Engineer: A loop leucine stands out on this target, an OB-fold protein from Flavobacteriales, where it meets both the first and second helices of a 71-residue minibinder.

The target sequence is: MRAFRKELANGRKAVNKCDENGFMALKSEYMKHLKKVYPDSPYLIDIDFEITAPDLYQAYEANEVSADEQYKGKKIAVTGTIGNIGKDVLDNPYVSLEVGYLQSVNCYFSDENNKIISQLGKREKVTIIGKCKGFTLQNVVIQDCSVN

The starting binder is: MKEEILKKLDKRLEEIKKDLKNEGEFEELIELYELYMRILEDEEKSEETRKKASKILDEIAKLVKEYKKAN

The predicted pose of the binder on its target:
């Protein structure tokens, strides 16, 4: 644990010495190294984007084609306020991050997550990590989710 | 705006009921179930609207079971 956090701190110091292109290359190589040394570390989440539920929904509402090119198929961390927690018609747990009336980012989990999800509450702010499937009918769908 | 969303949901459900063929339509059916659940739980909706949503939820559950059995 301590050695891992020291490696992260060293990476941040190196980033401060580089321009933007050097920053991205150095970050990428450093993350590859850390994943080789600490493959099961919860601090090494490979996330393509971090975004709020309202911003993600707005991107899809404004231009679904553009939003799909940016987010669909990507692993994203979505932060939002829980509007609903339940099981879908297939008995899989889900969490909806509320944006507006019948507007949400719907996050679907496997049933092995039931214990963790049972500890969540409505109106709670959470970050959920999963694969963006895009806008289906009314909502943005995120699959294969885990609670961060 | 709220009536427009409900009309959209009702129309799409009727289209799916006529010809449920693929995984994309099945995924929409899963979403429709959740949307009608929210309508059922919405205290601002009339009893008539909530009873309609309850019947629709039963219909969707049957369609989901039939699709999974065939696929």
């Amino acid at each position: 644990m301590r050695a891992f956090r020291k490696e992260l701190a060293n990476g941040r110091k190196a980033v401060n010495k580089c321009d933007e292109n050097g920053f991205m290359a150095l970050k990428s190589e450093y993350m590859k190294h850390l994943k080789k040394v600490y493959p099961d570390s919860p601090y090494l989440i490979d996330i393509d984007f971090e975004i709020t539920a309202p911003d993600l929904y707005q991107a899809y509402e404004a231009n679904e084609v553009s939003a799909d090119e940016q987010y669909k198929g990507k692993k994203i961390a979505v932060t939002g306020t829980i509007g609903n927690i339940g099981k879908d018609v297939l008995d899989n747990p889900y969490v909806s991050l509320e944006v507006g009336y019948l507007q949400s980012v719907n996050c679907y989990f496997s049933d092995e997550n039931n214990k963790i999800i049972s500890q969540l509450g409505k109106r709670e702010k959470v970050t959920i990590i999963g694969k963006c499937k895009g806008f289906t009918l009314q909502n943005v769908v995120i699959q294969d989710c885990s609670v961060n | 705006m709220k009536e427009e969303i409900l009309k959209k949901l009702d129309k799409r459900l009727e289209e799916i009921k006529k010809d449920l063929k693929n995984e994309g339509e099945f995924e929409e059916l899963i979403e429709l179930y959740e949307l009608y659940m929210r309508i059922l739980e919405d205290e601002e909706k009339s009893e008539e609207t909530r009873k309609k949503a309850s019947k629709i939820l039963d219909e969707i559950a049957k369609l989901v079971k039939e699709y999974k059995k065939a696929n």

How do they fit together?

Analyst: That leucine is target Leu137. Binder helix 2 lies across strands bearing target Tyr94, Asn106 and Tyr108, while helix 3 meets target Val89 and Leu90. Every structure here is computed, and every verdict on binding comes from a prediction, not a measurement.

Engineer: What does binder Arg38→Val, in helix 2, do in the first round?

Analyst: It is predicted to weaken binding greatly. Arg38 rests against target Leu102, and with valine the model finds no reliable placement for the binder. The shorter side chain may lack the necessary reach.

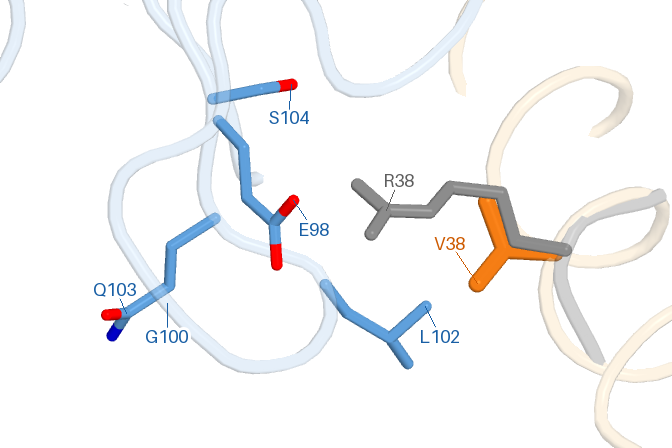
Arg38→Val near target Glu98 and Leu102, with the old side chain gray, the new one orange and target residues blue. Dashes in these pictures mark polar contacts in a single prediction; the text goes by what most predictions agree on, which may be fewer bonds.

Engineer: And Glu28→Tyr, earlier in that helix?

Analyst: The variant is far less likely to bind, by the model. Glu28 only grazes target Thr136 and Leu137, yet tyrosine leaves the docking uncertain. The ring may be too bulky, though such light contacts explain little.

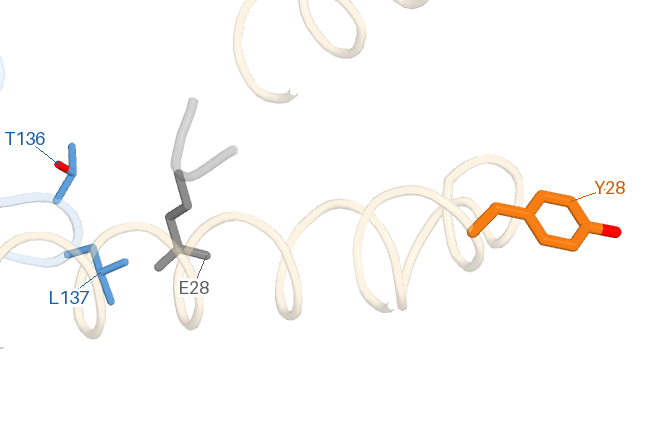
Glu28→Tyr overlaid on the earlier pose, beside target Thr136 and Leu137.

Engineer: What about Lys8→Ala in helix 1?

Analyst: Predicted binding weakens sharply. Lys8 lies against target Leu137 and hydrogen-bonds to its backbone and to Gln138. Alanine's methyl group cannot make those bonds, which may be why no convincing complex emerges.

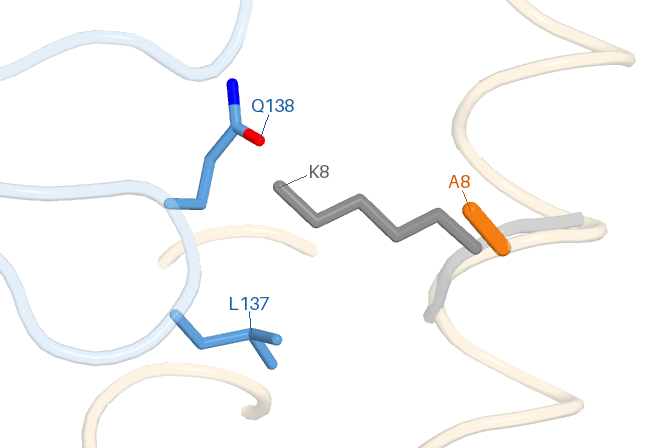
Lys8→Ala overlaid on the earlier pose, beside target Leu137 and Gln138.

Engineer: How does Glu27→Ile in helix 2 fare?

Analyst: It is predicted to strengthen binding, and becomes the incumbent, the design that later substitutions build on. A salt bridge to target Lys133 gives way to packing against Gln143. Binder Glu31 also trades its hydrogen bond to target Thr136 for bonds to Asn106 and Tyr108, so the benefit may be indirect.

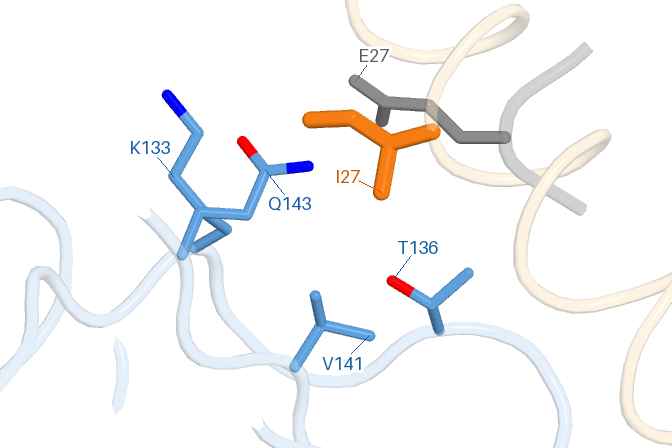
Glu27→Ile with target Lys133, Thr136, Val141 and Gln143.

Engineer: What does Arg38→Val do on this background?

Analyst: The model makes it less likely to bind than the incumbent. Arg38 here only brushes target Ser96 and Leu102, while the valine variant docks differently, with Val38 just reaching target Gln143. Arginine may help set the orientation, and it stays.

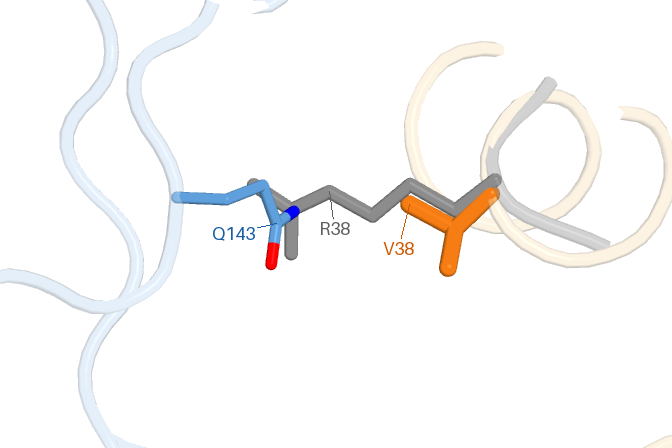
Arg38→Val near target Gln143, with the old binder overlaid on the new pose.

Engineer: And Tyr33→Ser, also in helix 2?

Analyst: Much weaker binding is predicted. Tyr33 covers target Val89, and the serine variant has no dependable docking. A small polar side chain probably cannot replace the ring against that hydrophobic loop.

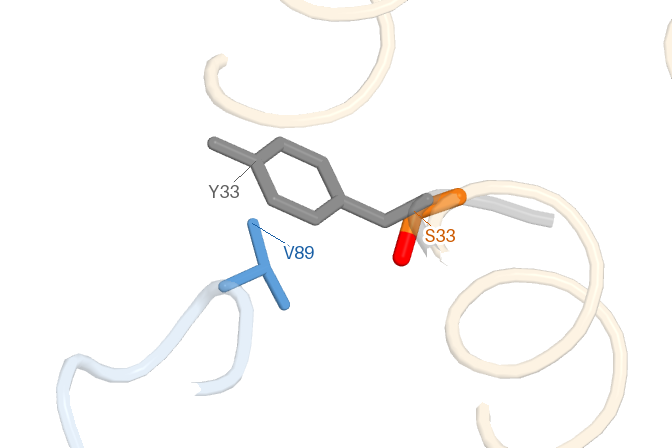
Tyr33→Ser overlaid on the earlier pose, beside target Val89.

Engineer: What about Tyr33→Ile + Glu34→Phe?

Analyst: Together they make binding far less likely, by the model. In the incumbent, Tyr33 touches target Val89 while Glu34 leans on and hydrogen-bonds to target Tyr94. The variant cannot be placed with confidence, and neither substitution can be blamed alone.

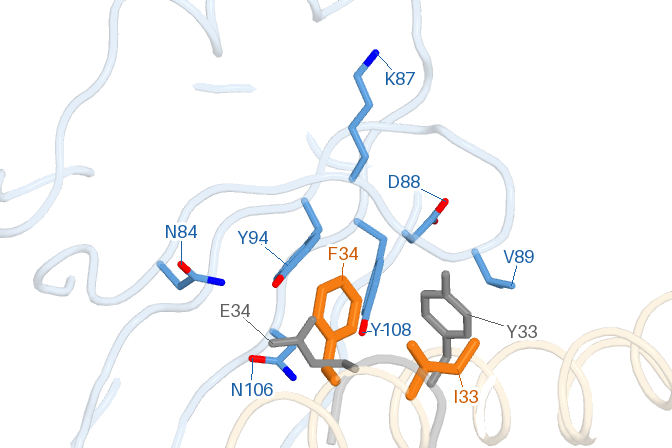
Tyr33→Ile + Glu34→Phe overlaid on the earlier pose, near target Asp88, Val89, Tyr94 and Tyr108.

Engineer: And Glu34→Leu by itself?

Analyst: This round is predicted to strengthen binding, so Leu34 joins Ile27 in the incumbent. The hydrogen bond to target Tyr94 goes, but leucine nestles against Asp88, Tyr94 and Tyr108. A nonpolar side chain plausibly suits those rings and avoids putting negative charge near the aspartate. Binder Arg38 also gains a salt bridge to target Glu98.

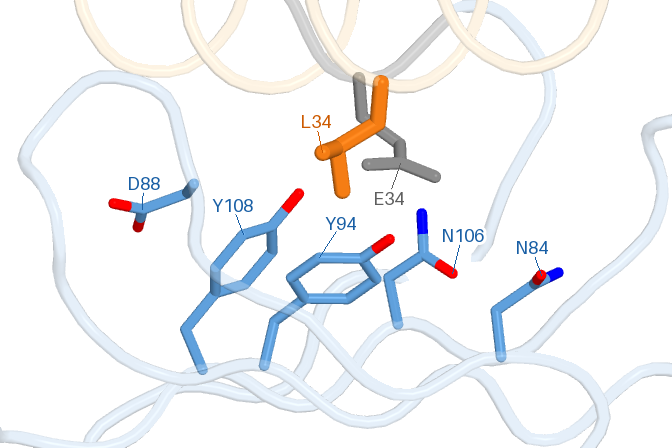
Glu34→Leu among target Asp88, Tyr94, Asn106 and Tyr108.

Engineer: What happens with Ile30→Glu, a helical turn away?

Analyst: Expected binding falls steeply. Both side chains contact target Tyr108, but glutamate brings its charge close to target Asp88. Repulsion between the acids is the likely cost.

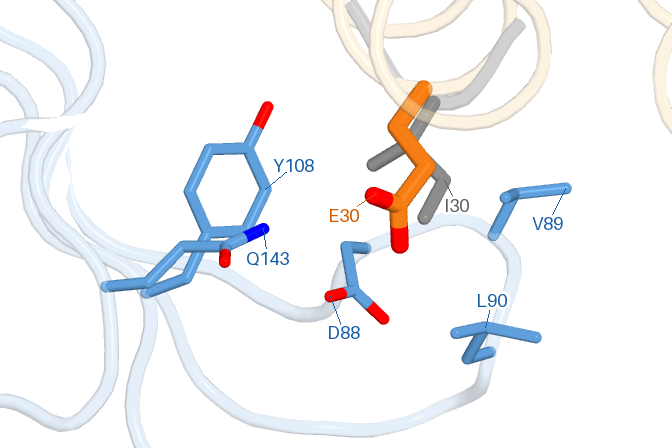
Ile30→Glu with target Asp88, Leu90 and Tyr108.

Engineer: And next door, Glu31→Leu?

Analyst: By the model, that design is much less likely to bind. Glu31 hydrogen-bonds to target Asn106, Tyr108 and Asn139, all on strands. Leucine's side chain has no acceptor for those polar groups, which may explain why the binder finds no settled position.

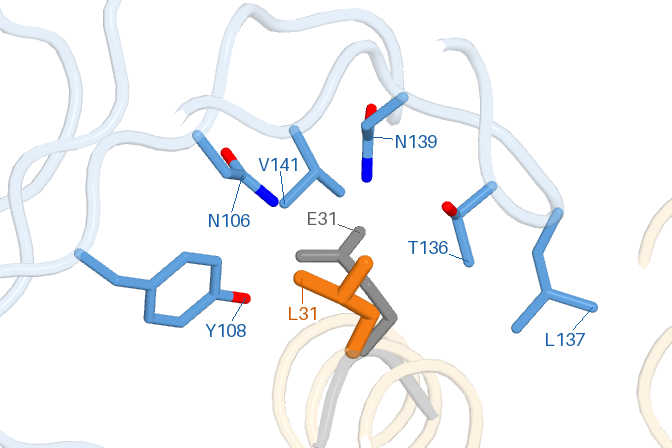
Glu31→Leu overlaid on the earlier pose, near target Asn106, Tyr108 and Asn139.

Engineer: How about Asp42→Tyr, in the loop after helix 2?

Analyst: It is predicted to weaken binding severely. Asp42 sits against target Tyr101 and hydrogen-bonds to it, whereas the variant has no trustworthy pose. A large ring may disrupt that short-range pairing.

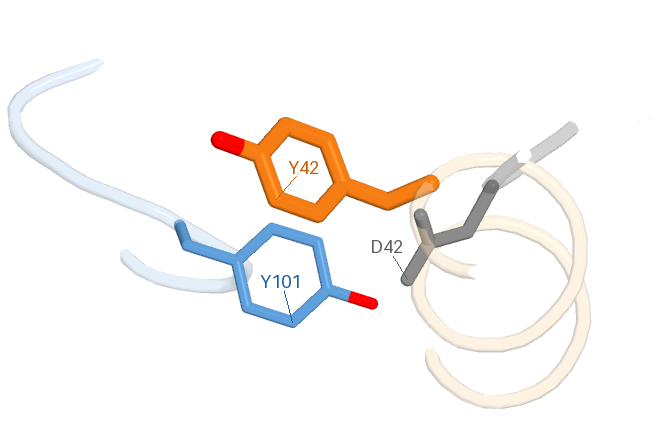
Asp42→Tyr overlaid on the earlier pose, beside target Tyr101.

Engineer: What comes of Ile27→Glu + Met37→Lys in helix 2?

Analyst: The pair is more likely to bind, by the model, and both enter the incumbent. Position 27 exchanges a faint contact with target Gln143 for one with Thr136. Lys37 skims target Lys87, as methionine does, and also Tyr94. Elsewhere, binder Glu28 gains packing against target Leu137, and binder Ile39 against target Leu102. The substituted residues' own contacts don't explain the gain, and neither can take sole credit.

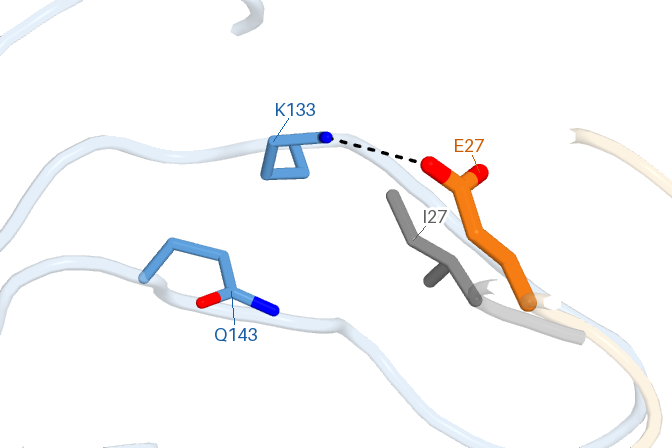
Ile27→Glu with target Lys133 and Gln143.

Engineer: And Glu28→Phe?

Analyst: A large loss of binding is predicted. Glu28 now lies against target Thr136 and Leu137, and phenylalanine keeps only Leu137. In helix 1, binder Ile5 loses target Leu102 and Gln138, and binder Arg12 loses target Leu137. As with tyrosine here, bulk may be the trouble.

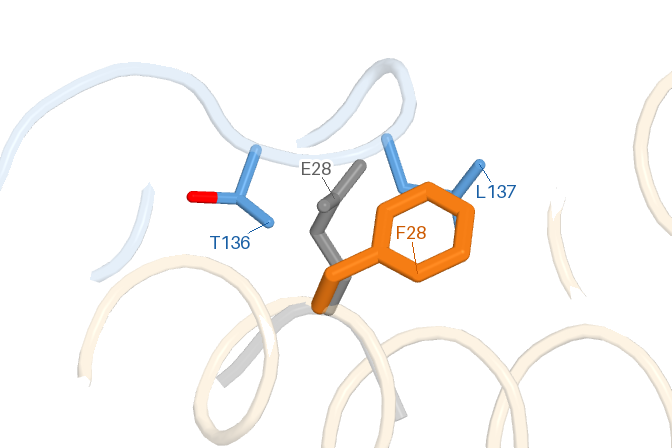
Glu28→Phe beside target Thr136 and Leu137.

Engineer: What does Glu31→Lys do?

Analyst: Binding becomes far less likely in the model. Lysine still touches target Thr136 and Val141, but the hydrogen bonds to Asn106, Tyr108 and Asn139 vanish and the binder shifts. Taken with the leucine result, this suggests the site needs an acceptor, and that polarity alone is not enough.

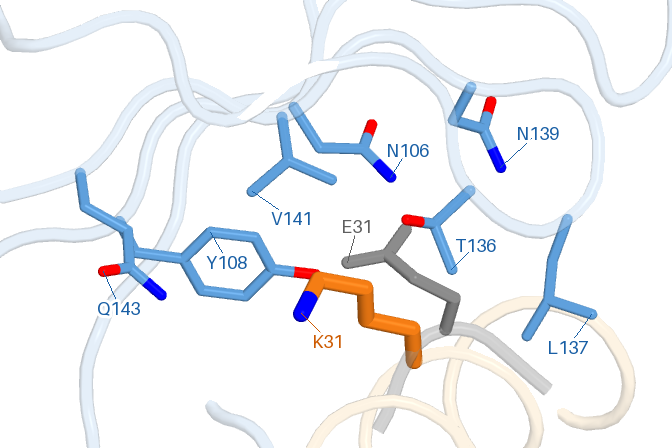
Glu31→Lys among target Asn106, Tyr108, Thr136, Asn139 and Val141.

Engineer: And Arg38→Val on the present incumbent?

Analyst: Predicted binding is essentially unchanged, so Arg38 stays. Valine keeps contact with target Leu102 but gives up Tyr101 and the salt bridge to Glu98. Since this substitution hurts the earlier backgrounds, the rest of the interface may now hold well enough to absorb it.

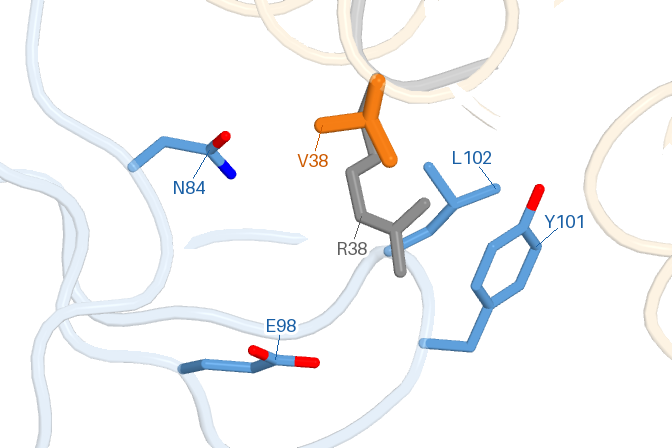
Arg38→Val with target Glu98, Tyr101 and Leu102.

Engineer: What about Lys45→Asn, in the loop after helix 2?

Analyst: It is about as likely to bind, by the model, and the incumbent stands. Either side chain only just reaches target Tyr101. Binder Arg38 and Asp42 lose their packing against that ring, at no evident cost.

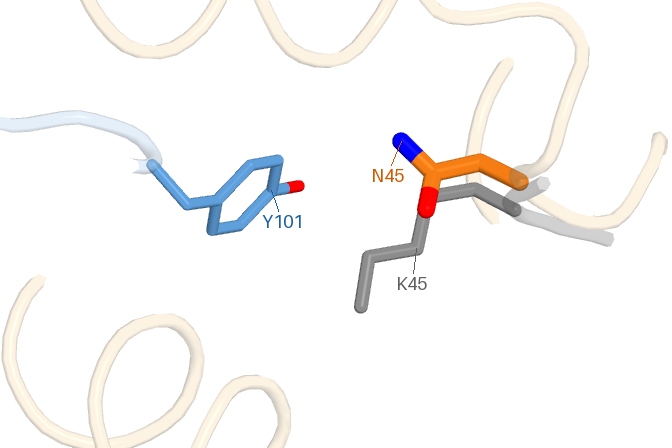
Lys45→Asn beside target Tyr101.

Engineer: Which design ranks highest overall?

Analyst: The incumbent from round twelve, which is predicted to bind far more strongly than the start, with a confidently modelled interface. Position 27 is glutamate again, so the net change is Glu34→Leu + Met37→Lys.

Its sequence is: MKEEILKKLDKRLEEIKKDLKNEGEFEELIELYLLYKRILEDEEKSEETRKKASKILDEIAKLVKEYKKAN

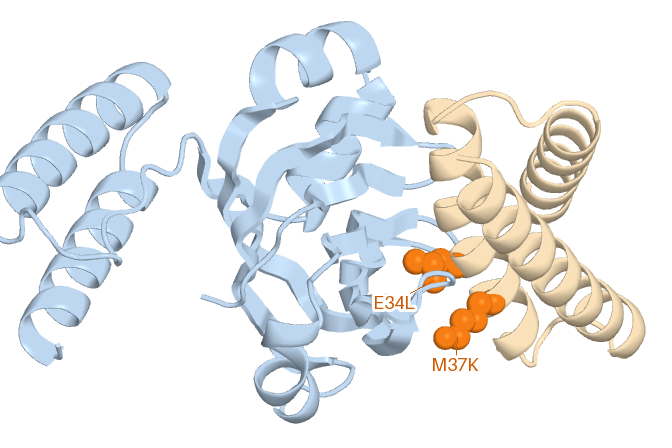
The final complex, with the target pale blue, the binder pale orange and the side chains that differ from the start as orange spheres.

Engineer: So what does this target want from a binder?

Analyst: The predictions favor a helix with a polar anchor amid nonpolar packing. Binder Glu31 accepts hydrogen bonds from target Asn106, Tyr108 and Asn139. Beside it, binder Ile30 and Leu34 offer uncharged surface around target Tyr108 and Asp88, and binder Tyr33 lays a ring on target Val89.

Around the edges, they favor binder Lys8 bonding to target Gln138 and binder Asp42 to target Tyr101. Binder Ile5, Leu32, Leu35 and Ile39 cover target Leu102 and Leu137, though no substitution tests them. Arginine is the safer choice at binder position 38, although the best design tolerates valine there, or asparagine at 45.

On the binder, the predictions argue against an acid at 30, an aromatic ring at 28 or 42, a very small side chain at 8 or 33, and losing the carboxylate at 31.